Designing a minibinder against NEURL4

The target is a stretch of human Neuralized-like protein 4 (NEURL4).

Target sequence: TLEFLENHGKNILLSNGNRTATRVASYNQGIVVINQPLVPQLLVQVRIDFLNRQWTSSLVLGVITCAPERLNFPASACALKRAAWLLRGRGVFHNGLKICEKFGPNLDTCPEGTILGLRLDSSGGLHLHVNGVDQGVAVPDVPQPCHALVDLYGQCEQVTIVNP

Starting binder, 98 residues: DEKERKIEEIIGRAFQLSWEGELEEALELIVEAIRLAVENKDEELLVWAIYIIANIAQELGDPELLEKVLELAEEAYERTKDPNIKFLIEYLEKAKEE

A model of the two together, with the target as the first chain:
């Protein structure tokens, strides 16, 4: 069963059998990781439950390729320095470098109720799904094993893992 | 190591500033962090700092800075053979062709 890993950002409270993550303080320290690695047949989906639109930036979605169980998480996912492939706004980032200016929809404008999905294809390509619709390959060859990551940043205060 | 921790903090702050759109202030800090990482022979922090300055240079649209970043990355790759630096070099070379 997919759950958020017990090792998470310090402002996160897990609930609903570790399938719901809530950022309970501030605007950051909200990194959560899915408890099993991505494989081609696995679609990881989260629903945006609560947003606070007073912030301009929202959640970051992506993968990490290092072992997450003992990782010390930085205040935000974009400070992950060696092992991250991230979707933020409309951009795709690797270790802080924007490698694609415009991919898929703007995550900063996704409303509450949006279901965001990540999966690997058979070639190791990372796909973003939005409300069940495949947006294509964000990253063409992600090293495996990798784990899906959500950073409940800024606007995003709660997400819940949903099964397909 | 106190010097390593300090360098890491400067890089992190530069990254946060670039994230917030304060590119020129971020550039000033990341240049200082690179200088310190080179002096301290901290290759891991240098690799991370190179990624950050590469992004800042790209956002500024400064081709002279991008050339300097590419040179720095190539020198670091020769010393480290870090595949993260290899990826960055290939990315920057492809970006120059466009």
């Amino acid at each position: 069963t997919l759950e958020f890993l017990e090792n998470h950002g310090k402002n996160i409270l897990l609930s609903n059998g570790n399938r719901t993550a809530t950022r309970v303080a501030s605007y950051n320290q909200g990194i959560v990781v899915i408890n099993q690695p991505l494989v081609p047949q696995l679609l990881v989906q989260v629903r945006i439950d609560f947003l606070n639109r007073q912030w301009t930036s929202s959640l970051v979605l992506g993968v990490i390729t290092c072992a997450p169980e003992r990782l010390n998480f930085p205040a935000s996912a974009c400070a992950l320095k060696r092992a991250a492939w991230l979707l933020r706004g409309r951009g795709v980032f690797h270790n802080g470098l924007k490698i694609c200016e415009k991919f898929g929809p703007n995550l900063d404008t996704c409303p509450e109720g949006t279901i965001l999905g990540l999966r690997l294809d058979s070639s190791g390509g990372l796909h973003l799904h939005v409300n069940g619709v495949d947006q294509g390959v964000a990253v063409p060859d992600v090293p495996q094993p990798c784990h899906a990551l959500v950073d409940l940043y800024g606007q995003c205060e709660q997400v819940t893992i949903v099964n397909p | 190591d106190e010097k390593e921790r300090k360098i890491e903090e400067i890089i992190g702050r530069a990254f946060q500033l670039s994230w917030e759109g304060e590119l020129e202030e971020a550039l000033e800090l990341i240049v200082e962090a690179i200088r310190l990482a080179v002096e301290n022979k901290d290759e891991e922090l240098l690799v991370w700092a190179i990624y950050i300055i590469a992004n800042i240079a790209q956002e500024l649209g400064d081709p002279e800075l991008l050339e300097k970043v590419l040179e720095l990355a190539e020198e670091a790759y020769e010393r480290t053979k870090d595949p993260n630096i290899k990826f960055l070099i290939e990315y920057l070379e492809k970006a120059k062709e466009e």

The target site spans helix residues C78 and A79, strand residues including W85, R88, F93, H94 and L97 to I99, and loop residues including S76, K81 to A83, N95 and G96. Every structure and binding outcome here is a computed prediction, not a measurement.

Each candidate is compared with the parent sequence, the best design up to that point. Mutations are always in the binder.

1. Problem: Q16V in helix 1 is paired with E44Y in helix 3. The starting binder has no reliable placement, so its contacts are unknown. If we swap in this variant, is the binder predicted to hold on any differently? Solution: It probably loses hold. Its placement is also uncertain, so contacts offer no explanation. Neither mutation is kept.

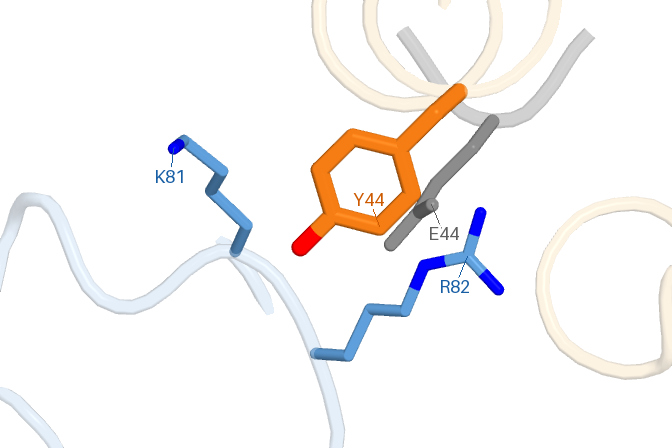
E44Y is shown with target K81 and R82, with the old side chain gray, the new one orange and target residues blue. Each close-up shows one of several predicted models, with close polar atoms joined by dashes; a bond that most other predictions lack is treated as absent in the text.

2. Problem: W48D replaces a large aromatic in helix 3, its contacts unknown, with a small acid. Does it disrupt predicted association? Solution: Yes, association is disrupted. The candidate cannot be placed reliably, though lost hydrophobic surface is a plausible cause. W48 stays.

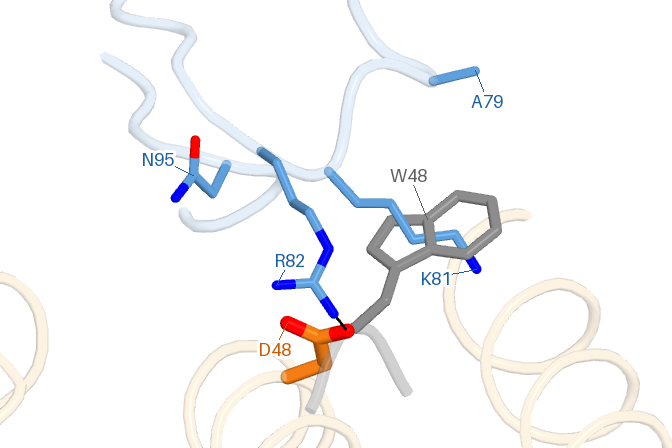
W48D is shown with target A79, K81, R82 and N95.

3. Problem: G12Y and Q16E add a ring and a negative charge to helix 1, where contacts are still undefined. Are they likely to reinforce the modelled interaction? Solution: Yes, it is reinforced. The binder now adopts a definite position, with Y12 hydrogen-bonding to target S76 and resting against A79, while E16 has no consistent partner. The ring may supply an anchor that glycine cannot, but this candidate does not separate the mutations. Both enter the parent sequence.

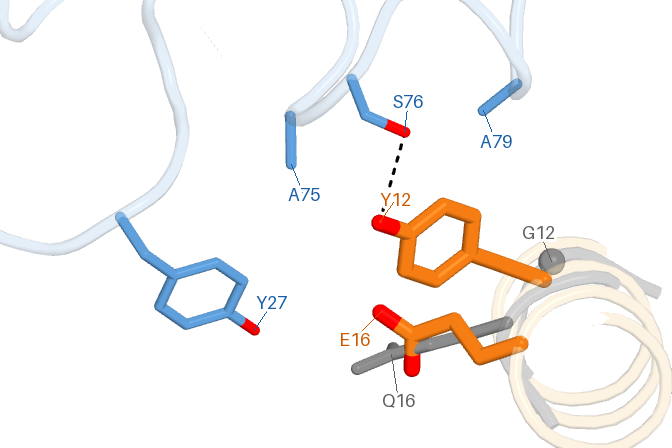
G12Y and Q16E are shown with target Y27, A75, S76 and A79.

4. Problem: In helix 1, E8K reverses a charge that pairs with target K81, and E16Q neutralizes a residue without a regular contact. Does the predicted hold change? Solution: Yes, it weakens greatly, and the placement becomes uncertain. Repulsion from target K81 could contribute, as could the lost charge at binder position 16. Both mutations are dropped.

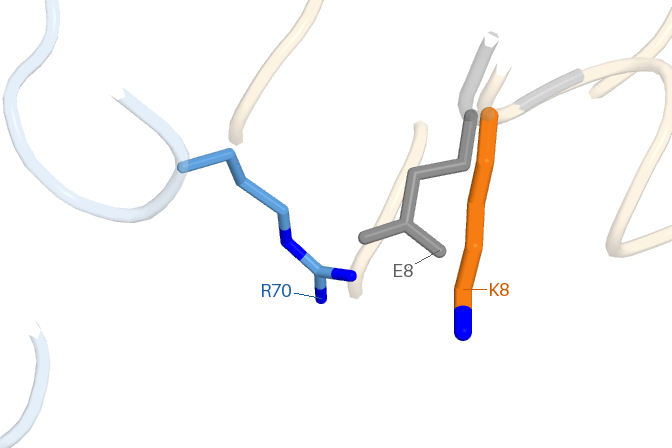
E8K is shown with target R70, the old binder superimposed on the new pose.

5. Problem: E16Q now accompanies the loop mutation D82F. Neither original acid touches the target consistently. Does the pair disrupt predicted association? Solution: Yes, severely, leaving no dependable pose. Removing negative charge may be costly against a site bearing K81, R82, R88 and K98, although neither mutation can be blamed alone. The parent sequence stands.

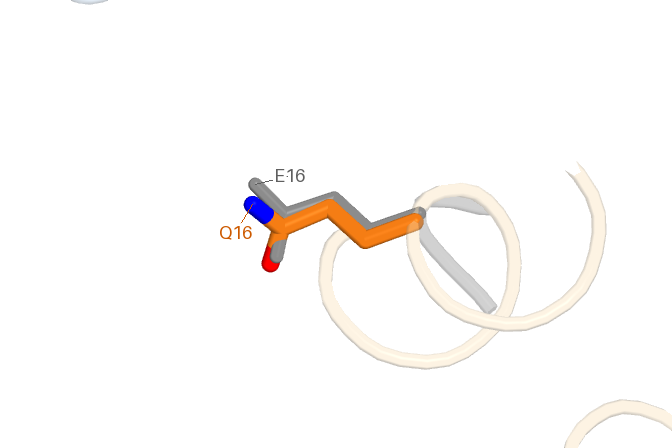
E16Q is shown with the old binder overlaid on the new pose and no target residue near enough to draw.

6. Problem: E16G alone removes the helix 1 glutamate, which has no lasting target contact. Is the modelled interaction likely to be reinforced? Solution: No, it is greatly undermined, and the binder has no clear position. E16 therefore matters in a way the parent's contacts do not explain. Longer-range attraction would fit all three candidates that remove it, and glycine may also loosen the helix. E16 stays.

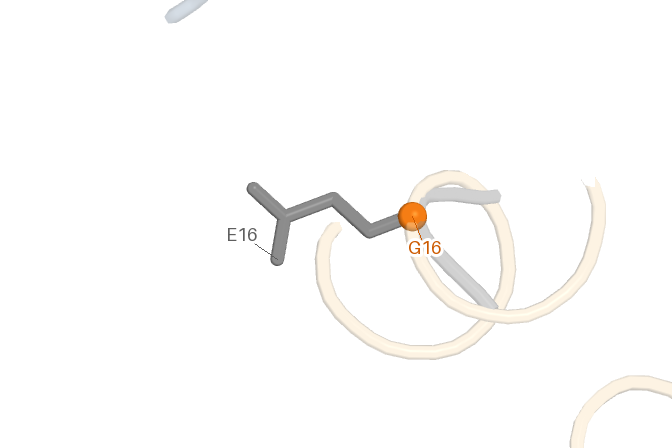
E16G is shown with the old binder overlaid on the new pose and no target residue within drawing range.

7. Problem: Y51F removes the hydroxyl from a helix 3 ring lying against target H94, N95 and L97. Is this variant expected to hold on differently? Solution: Yes, it loses much of its hold and cannot be placed with confidence. Since the ring remains, the hydroxyl seems important, perhaps as a partner for polar H94 or N95. Y51 is retained.

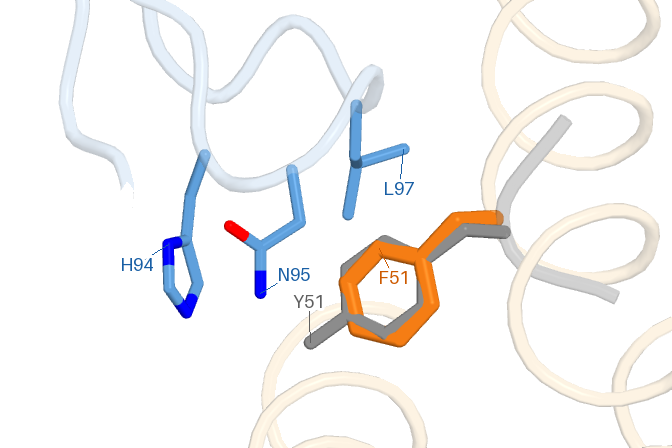
Y51F is shown with target H94, N95 and L97.

8. Problem: N84E puts a longer, acidic side chain in helix 5, where asparagine hydrogen-bonds to target N95. Does it disrupt predicted association? Solution: No, association is promoted. E84 lies against target R82 and hydrogen-bonds to H94, N95 and the backbone of A83. Its reach and charge probably suit this polar, positively charged patch. N84E joins the parent sequence.

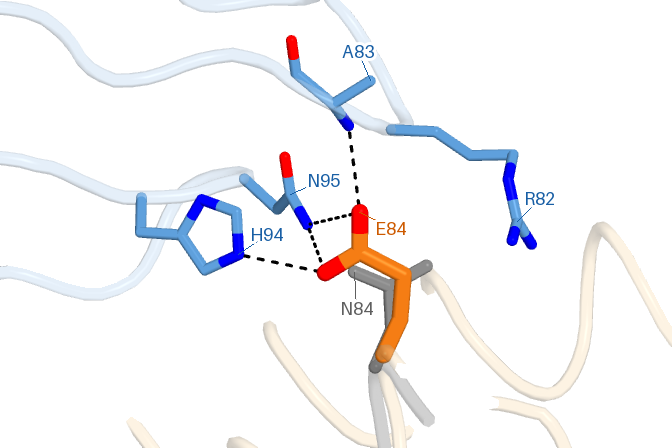
N84E is shown with target R82, A83, H94 and N95.

9. Problem: Y51Q substitutes a flexible amide for the helix 3 ring that meets target H94, N95 and L97. Is this likely to reinforce the modelled interaction? Solution: No, it is sharply undermined, with no trustworthy placement. Together with Y51F, this suggests that the position needs both ring and hydroxyl. The mutation is discarded.

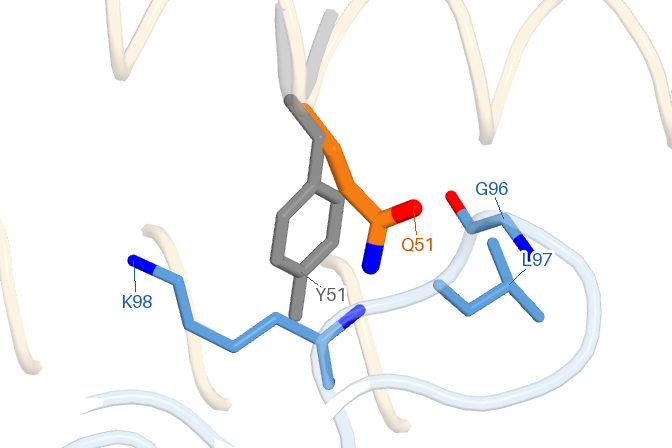
Y51Q is shown with target G96, L97 and K98, the old binder superimposed on the new pose.

10. Problem: Q58W replaces a helix 3 amide that hydrogen-bonds to the backbone of target K98. Does the swap alter the predicted hold? Solution: Yes, the binder loses hold. W58 finds no stable partner, binder N55 loses target L97 and K98, and binder Y51 stops packing against H94. Binder Y12 gains contact with target S76, and F15 with R88, but these apparently cannot offset the disturbance along helix 3. Q58 stays.

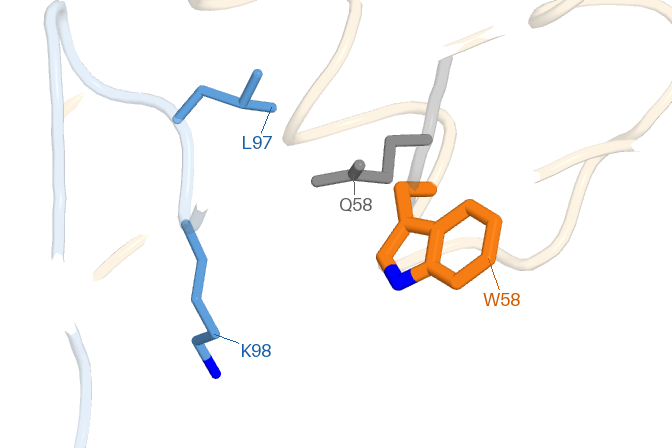
Q58W is shown with target L97 and K98.

11. Problem: N55L puts a hydrophobic side chain in helix 3, where asparagine touches target L97 and hydrogen-bonds to the K98 backbone. Is predicted association disrupted? Solution: Yes, greatly, and no reliable pose emerges. Leucine is similar in size but cannot make that hydrogen bond, which may help align the helix with the target strand. N55 remains.

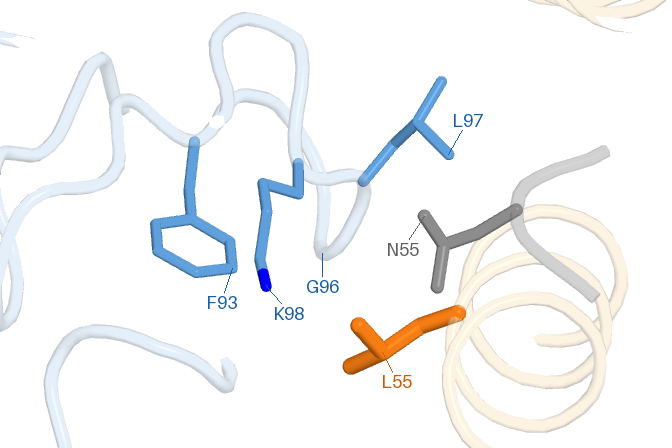
N55L is shown with target F93, G96, L97 and K98.

12. Problem: W19Y shrinks a helix 1 aromatic touching target R88 and F93, while F87W enlarges a helix 5 aromatic touching target W85 and H94. Are they likely to reinforce the modelled interaction? Solution: Yes, greatly. Both positions keep their partners, and W87 also reaches target L97. Binder Y12 gains packing with target C78 and re-forms its S76 hydrogen bond, and binder F15 meets F93, although binder Y91 loses a hydrogen bond to the K98 backbone. A closer overall fit may explain the gain, but neither mutation earns separate credit. Both are carried forward.

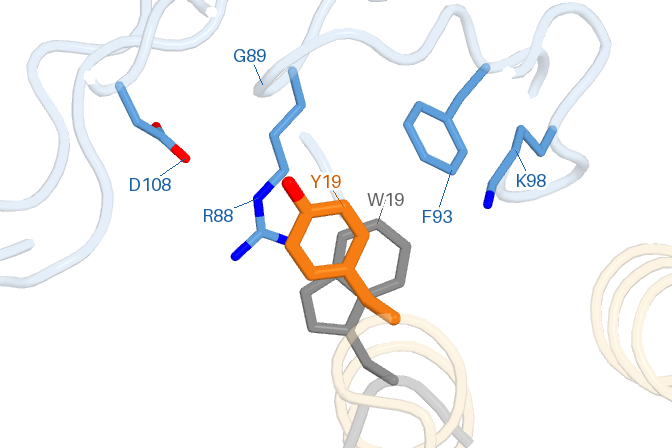
W19Y is shown with target R88, G89, F93, K98 and D108.

13. Problem: Q58W is combined with E84Y. Binder Q58 hydrogen-bonds to the target's K98 backbone, and E84 engages R82, A83, H94 and N95. Is this variant predicted to hold on differently? Solution: Yes, it loses hold. W58 again lacks a regular partner, Y84 leans on target R82 and A83 without glutamate's hydrogen bonds, and binder Y51 loses a hydrogen bond to H94. Bulk seems a poor substitute for these polar links, though the share due to E84Y is unclear. Neither is kept.

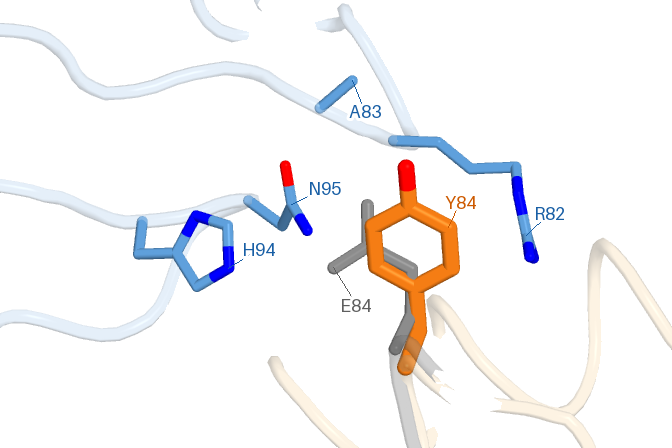
E84Y is shown with target R82, A83, H94 and N95.

14. Problem: Y12M replaces the helix 1 tyrosine that hydrogen-bonds to target S76 and covers C78 and A79. E59D shortens a helix 3 acid paired with target K98 and close to the like-charged E101. Do they disrupt predicted association? Solution: Yes, association is disrupted. M12 keeps the packing and D59 the salt bridge, but the S76 bond disappears. That loss is a plausible cause, although the shorter acid may contribute. The parent sequence is unchanged.

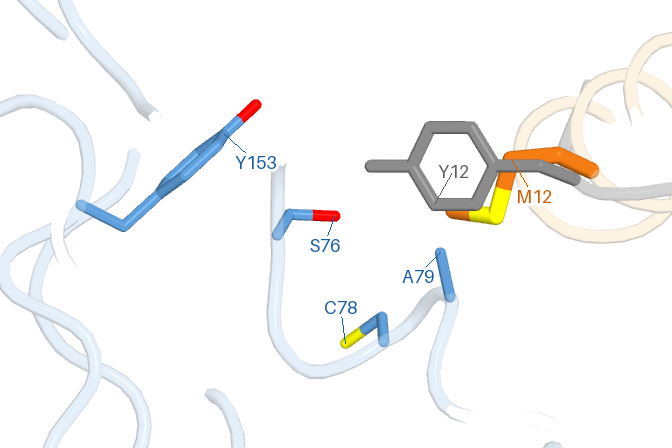
Y12M is shown with target S76, C78, A79 and Y153.

The best design in this ranked series is candidate 12, which carries G12Y, Q16E, W19Y, N84E and F87W. It is predicted to bind far better than the start, with a confidently modelled interface.

Final sequence: DEKERKIEEIIYRAFELSYEGELEEALELIVEAIRLAVENKDEELLVWAIYIIANIAQELGDPELLEKVLELAEEAYERTKDPEIKWLIEYLEKAKEE

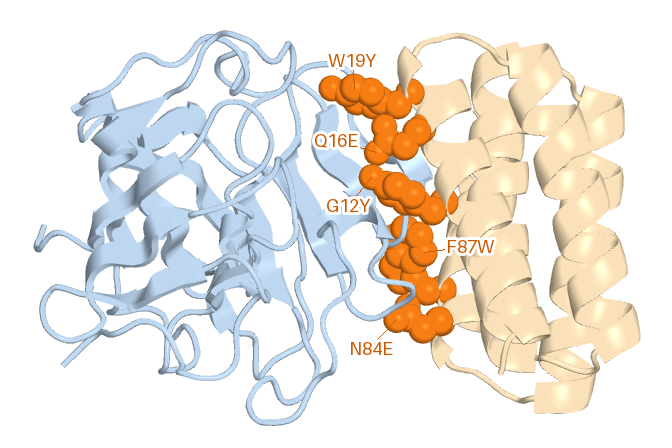
The final complex is shown with the target pale blue, the binder pale orange and side chains that differ from the start as orange spheres.

The predictions favor a binder that presents aromatics from three helices: Y12 against target C78 and A79, F15 and Y19 against F93, W48 against A79 and K81, and Y51, W87 and Y91 around L97. They also favor acids facing the target's basic residues. In the final model, binder E8 pairs with target K81, E59 with K98, D82 with R82, and E16 with R88, which may explain the sensitivity of position 16.

Hydrogen bonds complete the preferred interface: tyrosines at binder positions 12 and 51 for target S76 and H94, amides at 55 and 58 for the K98 backbone, and glutamate at 84 for A83, H94 and N95. The predictions argue against removing the acid at 16, putting a small acid at 48, giving up either ring or hydroxyl at 51, or trading the amides at 55 and 58 for hydrophobic side chains.